Editing a minibinder against a bacterial acyl-CoA thioesterase

The starting design is a 73-residue minibinder that sits along the edge of a beta sheet in its target, a bacterial acyl-CoA thioesterase.

Target sequence: MKTFQNVATFRVRYADTDRMGFLYNGNYLTLFEIGRTELMRTHDMNYRKMEDEGFMLPLTQAYAKYNHPAYYDDVLEIQAALEYTGGALLRFNYNILKDNTIITNGFTEHIFMNSKSRKPMKPPKFFLDIINENN

Starting design: MKFRVKYEDGTEEIVTIDELIKMIEEAEDDTDDDDEDTKEQYRSHKKMVKELGKNSDGVWVASFGEFPRVEKI

A model of the two together, with the target as the first chain:
Amino acid sequence: MKTFQNVATFRVRYADTDRMGFLYNGNYLTLFEIGRTELMRTHDMNYRKMEDEGFMLPLTQAYAKYNHPAYYDDVLEIQAALEYTGGALLRFNYNILKDNTIITNGFTEHIFMNSKSRKPMKPPKFFLDIINENN
Amino acid sequence: MKFRVKYEDGTEEIVTIDELIKMIEEAEDDTDDDDEDTKEQYRSHKKMVKELGKNSDGVWVASFGEFPRVEKI
């Protein structure tokens, strides 16, 4: 079984933190986006290619569990893994690490949609080819 | 456990887990019978809401179609 995953890094900036220097909890969803965007790019599934084929992949739900804080200038590791089970839904699972400790985990769920009709549909052929043929 | 429901007109309401599940079930029932992909999405939301009822450690947000935006609070 082929797994589609990626590891990215992120250094926490002042703009990402509150006055005490802690990373705002909402910013972890942005880190998830960084992780899945890089995963998709690395595996030739990028959003531009989806758009060129007439597809959108809007986010429909997200979950994050915050176990430990991050602080200004921390270097975080964003692990992302794709999960596809055969329908119109696509899921990404995430771990965010600091010093090899998972500080946040979660998922985002998305649905393939036709860009013009705005109706859900199964993924484009190029995506299915990648998932099934281990590109 | 409570959820904040945000409508497109800017109004908000706070609902219980049981009320939210009922809202999702009604949205699924209102979906055309031949639109299984939309129904599957509502089932995914309902499954997660039930899982949140068992373990409330995280933060959850959802939105889909004409269903309003929902956040766990």

The binder's third strand extends that sheet: its V59, V61 and S63 form backbone hydrogen bonds with target A64, A62 and T60. Its second helix lies across the neighbouring side chains, from target A88 and L89 to Y63 and F107. All structures and changes in binding described here are computed predictions, not measurements. Each step edits the working design, the best one so far.

Step 1 is E40F+A62L. Binder E40, in the helix, rests on target L89, and binder A62, in the strand, on target Q61. The modelled interaction gets much weaker, and the pair is dropped. No reliable pose emerges. Both edits add bulk, but their effects cannot be separated here.

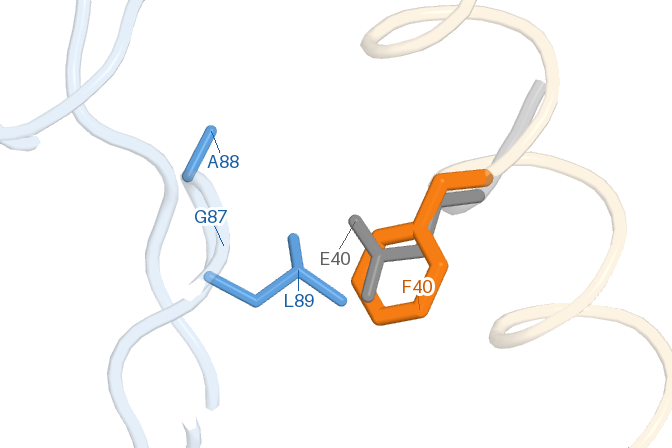
E40F overlaid on the earlier pose, with the old side chain gray, the new one orange, and target G87, A88 and L89 blue. Dashes in these pictures mark polar contacts in a single prediction; some don't hold up in repeat predictions, and the text doesn't count them.

Step 2, D37P, replaces a helix aspartate that touches target A88 and forms a salt bridge with K122. The result is a far weaker modelled interaction. Proline finds no steady partner, and although its neighbours gain contacts, binder Q41 loses its hydrogen bond to target T60 and binder F64 leaves target I111. Proline's rigid backbone may reposition this end of the helix.

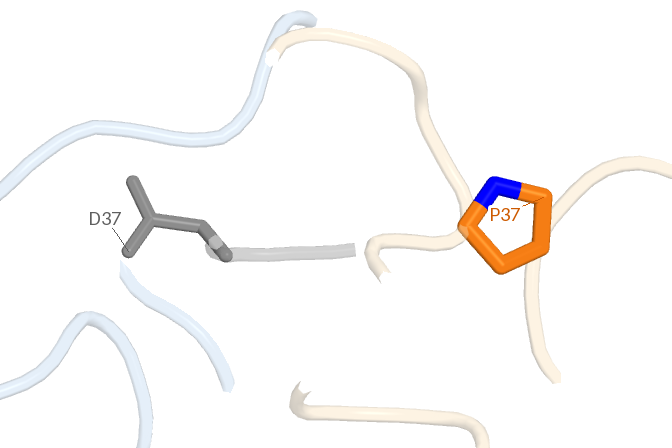
D37P, with the old binder overlaid on the new pose and no target residue near enough to draw.

In step 3, H45F changes a helix histidine that hydrogen-bonds to the backbone of target T60 and leans on Q61. The modelled interaction gets stronger, and H45F joins the working design. Phenylalanine gives up the hydrogen bond but lies against both residues. Polar side chains have carbon surfaces too, and covering these may be worth more than the bond.

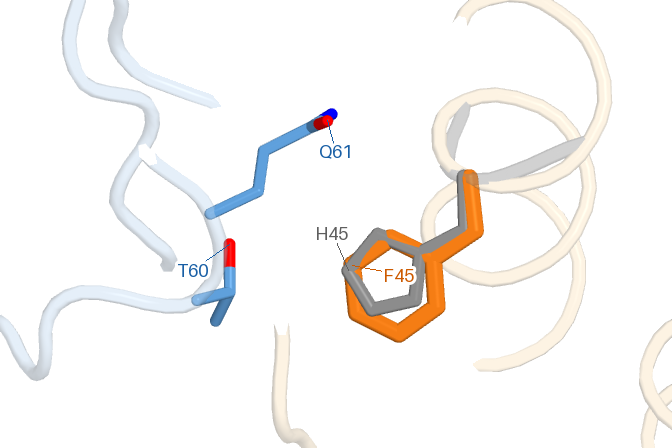
H45F beside target T60 and Q61.

Step 4 tries A62L alone, at the binder alanine touching target Q61. The modelled interaction weakens sharply, and no dependable pose remains. Leucine probably needs more room than this strand position offers, which could also account for step 1.

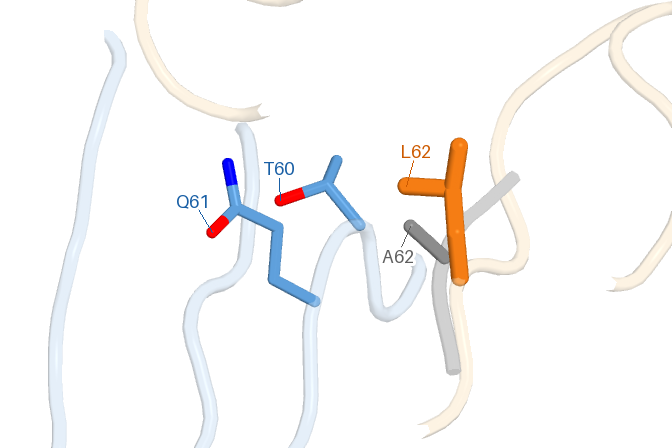
A62L beside target T60 and Q61.

Step 5 applies D37P with F45 in place, where the aspartate's only steady contact is target A88. Again the modelled interaction is much weaker, and now the binder cannot be placed with confidence. With no salt bridge to lose this time, proline itself looks like the problem.

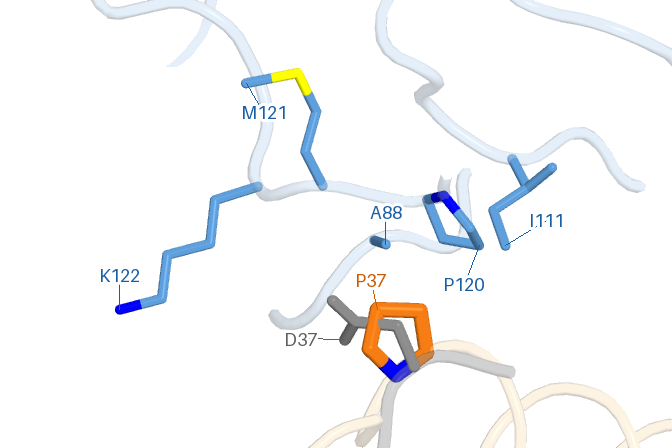
D37P among target A88, I111, P120, M121 and K122.

Step 6 is V61Q, at the binder valine whose backbone pairs with target A62. This leaves the modelled interaction far weaker. In a different pose, the new glutamine hydrogen-bonds to target Q61, pairs with the backbones of target A62 and A64, and touches Y63. Extra contacts need not mean a better fit, and valine's preference for strands may have supported the original alignment.

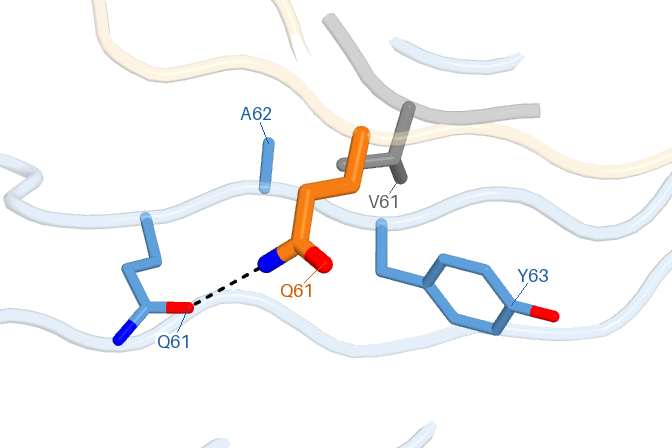
V61Q near target Q61, A62 and Y63, with the old binder overlaid on the new pose.

Step 7, F64L, edits the loop just past the binder's strand, where phenylalanine nestles against target T60, I111 and P120. A large weakening of the modelled interaction follows, with no trustworthy pose. Leucine is also hydrophobic, so the ring's size and flat shape probably matter on this patch.

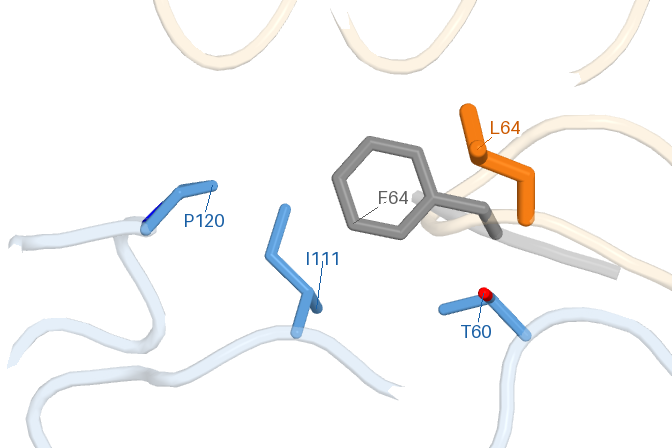
F64L overlaid on the earlier pose, with target T60, I111 and P120.

Step 8 combines D37P+V61Q, changing the residues that meet target A88 and the backbone of target A62. The modelled interaction gets much weaker. The binder has no clear placement, and neither edit appears to compensate for the other.

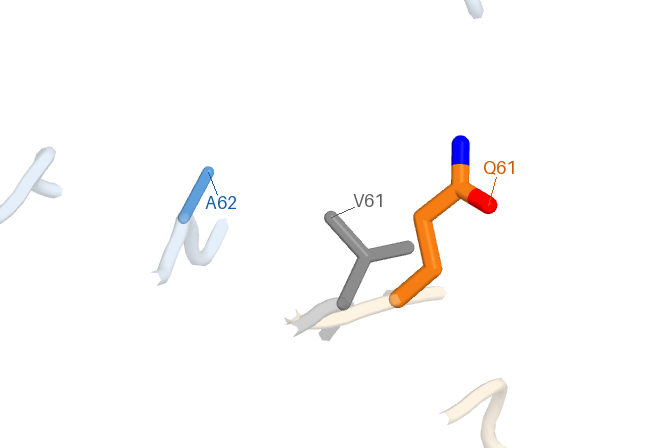
V61Q overlaid on the earlier pose, with target A62.

Step 9 makes E40V, at the helix glutamate lying on target L89. The modelled interaction comes out far weaker. The pose shifts, valine meets target F22 instead, and binder D57 loses its salt bridge to target K65. A short side chain that branches next to the backbone may suit this helical position poorly.

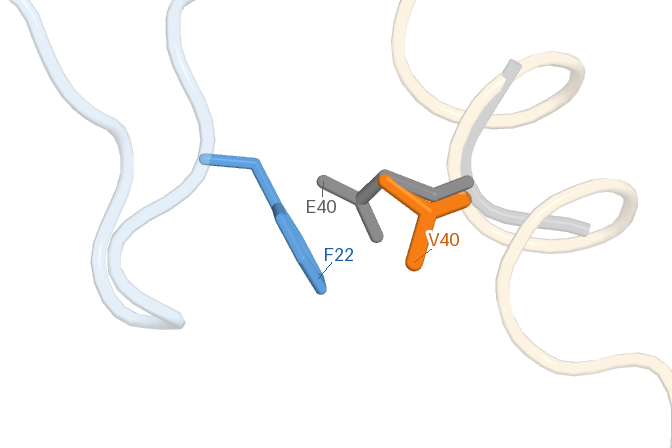
E40V near target F22, with the old binder overlaid on the new pose.

Step 10 is V59I, at a strand valine that pairs with the backbone of target A64 and touches Y66. The modelled interaction is about the same, so valine stays. Isoleucine keeps both contacts and adds packing against target A64, while the salt bridge from binder D57 to target K65 disappears. There seems to be room for the extra carbon, but no net benefit.

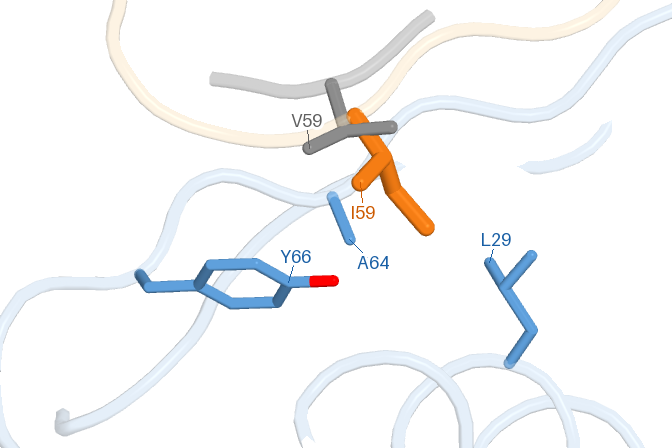
V59I with target L29, A64 and Y66.

Step 11 brings Q41V+D57E. Binder Q41, in the helix, hydrogen-bonds to target T60 and E109 and rests against T60 and L89. Binder D57, in a loop, lies against target K65 in a salt bridge. The modelled interaction strengthens, and both edits enter the working design.

Valine simply sits on target T60, while the longer glutamate keeps the K65 contacts and adds a backbone hydrogen bond with target Y63. Binder D37 regains its salt bridge to target K122, and binder E40 now touches target G87 and hydrogen-bonds to the A88 backbone. The helix may be better seated, though neither edit can take the credit alone.

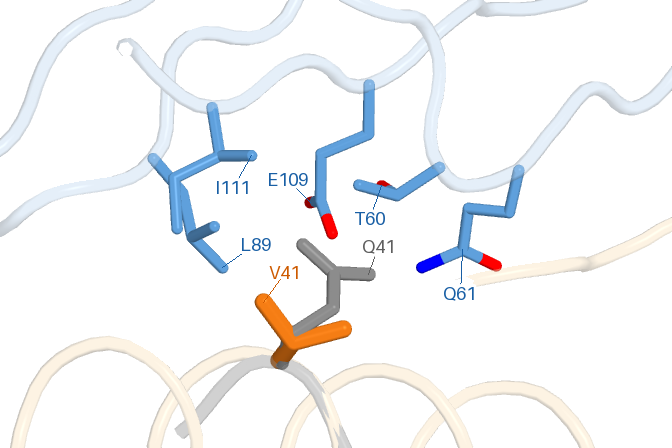
Q41V among target T60, Q61, L89, E109 and I111.

Step 12, D37S, shortens the aspartate that now contacts target A88 and P120 and pairs with K122. The modelled interaction hardly changes, and the edit is not kept. Serine only grazes target A88, I111, P120 and M121, which suggests that the salt bridge is dispensable.

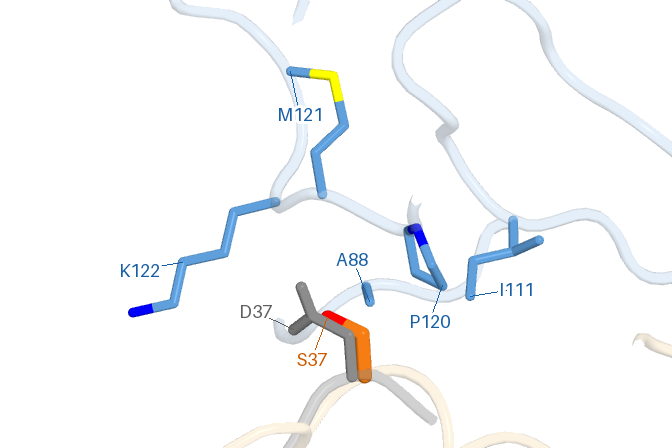
D37S with target A88, I111, P120, M121 and K122.

Step 13 is E40M+F45I. Binder E40 lies along target G87, A88 and L89, and binder F45 covers target T60 and Q61. The modelled interaction holds roughly level, leaving the working design as it is. Methionine just brushes target L89, as isoleucine does T60 and Q61. Binder V41 gains contact with target L89, and binder D37 trades its salt bridge for a hydrogen bond to the target A88 backbone. These adjustments may offset the looser packing.

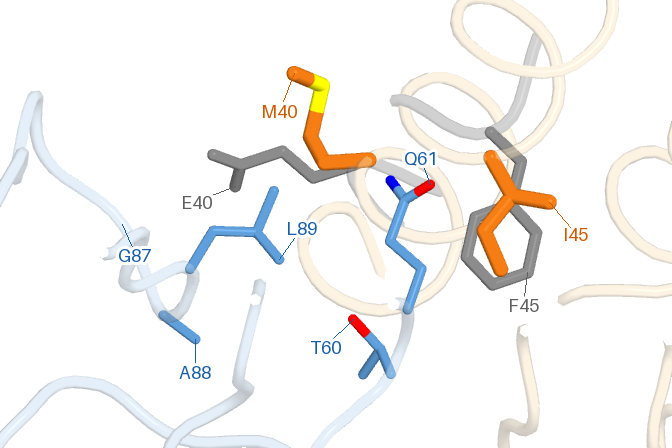
E40M+F45I with target T60, Q61, G87, A88 and L89.

In step 14, E40Q removes the charge from the glutamate that lies along target G87 to L89 and bonds to the A88 backbone. There is little change in the modelled interaction, so E40 remains. Glutamine makes only glancing contact with target L89, and binder D37 makes the same trade as before. Position 40 apparently accepts long, flexible side chains with or without a charge.

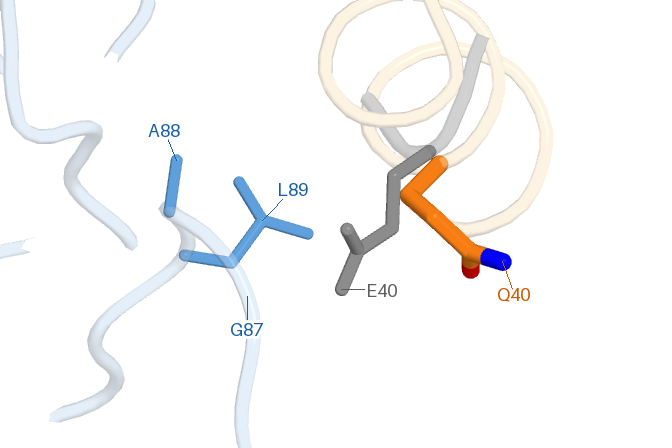
E40Q beside target G87, A88 and L89.

Step 15, G58Y, puts a ring on a binder loop glycine that skims target Y63, A64 and K65. The modelled interaction becomes much weaker. Tyrosine presses on target Y63 and K65, but binder M48 moves from target Y63 to Q61, and binder E40 loses its contact with target G87 and its bond to A88. The added bulk may nudge the helix, or the loop may need glycine's flexibility.

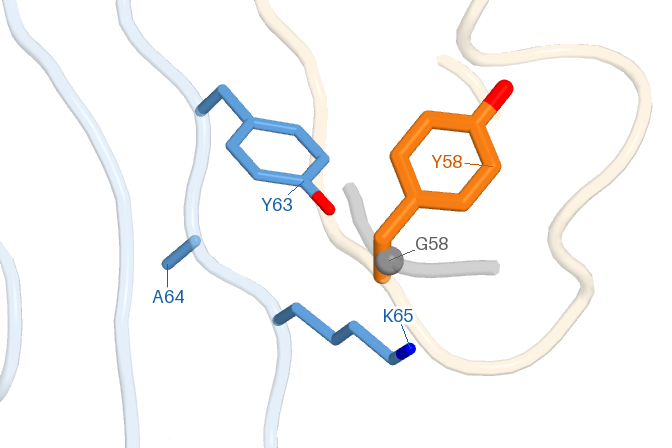
G58Y beside target Y63, A64 and K65.

Step 16 is G58Y+V61Y, changing that glycine together with the valine paired to target A62. The modelled interaction is far weaker, and no convincing pose is found. Because G58Y is damaging alone, this says little about tyrosine at binder position 61.

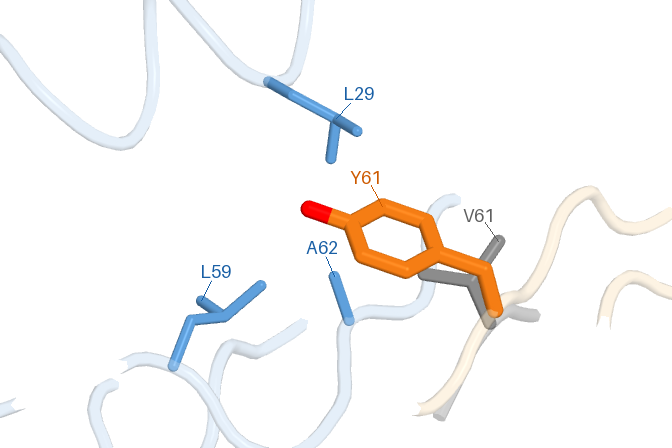
V61Y overlaid on the earlier pose, with target L29, L59 and A62.

Step 17 tries D37Q at the aspartate facing target A88, P120 and K122. The modelled interaction stays about where it was, and D37 is retained. Glutamine rests on target A88, P120 and M121 without a salt bridge. Together with serine and proline, it suggests that backbone shape matters more here than charge.

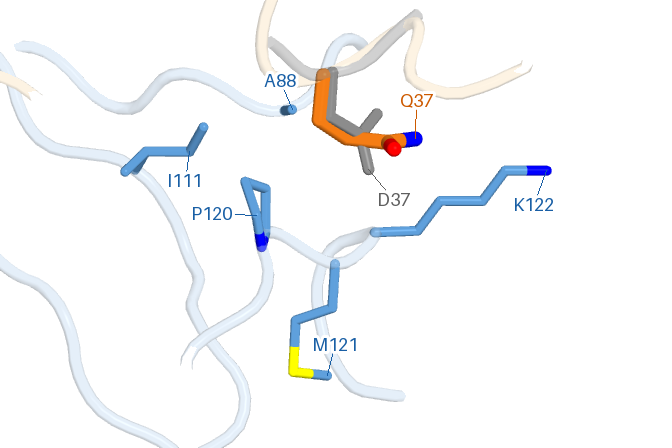
D37Q among target A88, I111, P120, M121 and K122.

Step 18, L52Y, exchanges a helix leucine that sits against target Y63. The modelled interaction weakens greatly. Tyrosine still meets Y63, and binder V59 loses its packing against target A64. The larger, more polar side chain may fit awkwardly, but the contacts do not explain so large a drop.

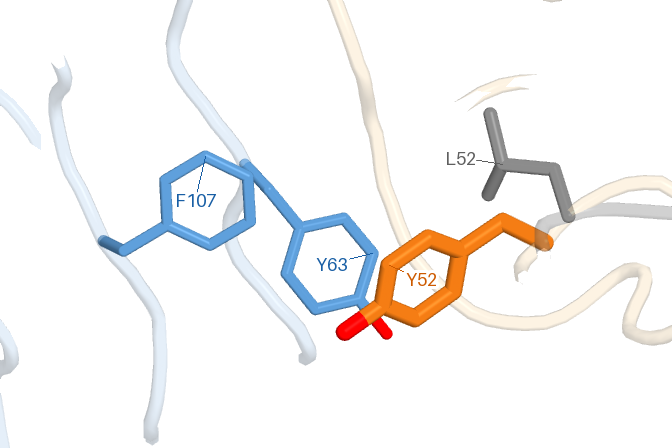
L52Y beside target Y63 and F107.

The best design is the one from step 11. It carries H45F+Q41V+D57E, has a confidently predicted interface, and shows a much stronger modelled interaction than the start.

Final design: MKFRVKYEDGTEEIVTIDELIKMIEEAEDDTDDDDEDTKEVYRSFKKMVKELGKNSEGVWVASFGEFPRVEKI

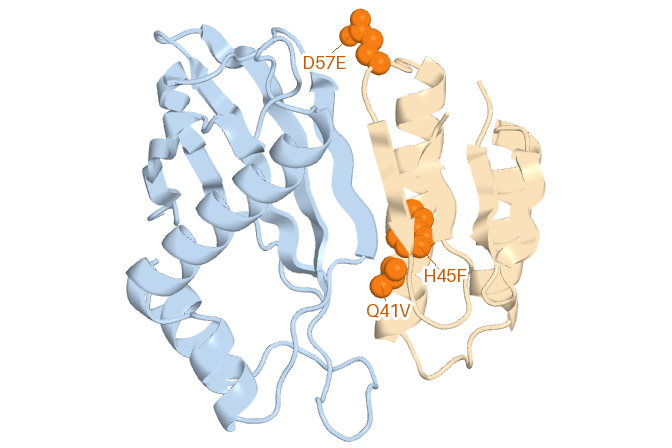
The final complex, with the target pale blue, the binder pale orange, and the side chains of H45F+Q41V+D57E as orange spheres.

For this target, the predictions favor a strand paired with the backbone of target T60, A62 and A64, with a helix covering the side chains alongside. In and around the binder's strand, they favor glycine at 58, valine or isoleucine at 59, valine at 61, a small alanine at 62, and phenylalanine at 64 against target T60, I111 and P120. Binder S44, M48, W60 and S63 also form part of the interface, but go untested.

On the binder's helix, they favor a hydrophobic residue at 45 over target T60 and Q61, and leucine at 52 against target Y63. Valine at binder 41 is favored together with a glutamate at loop position 57 that reaches target K65. Binder positions 37 and 40 can each do without their charge. The things to avoid in the binder are proline at 37, valine at 40, tyrosine at 52 or 58, glutamine at 61, and leucine at 62 or 64.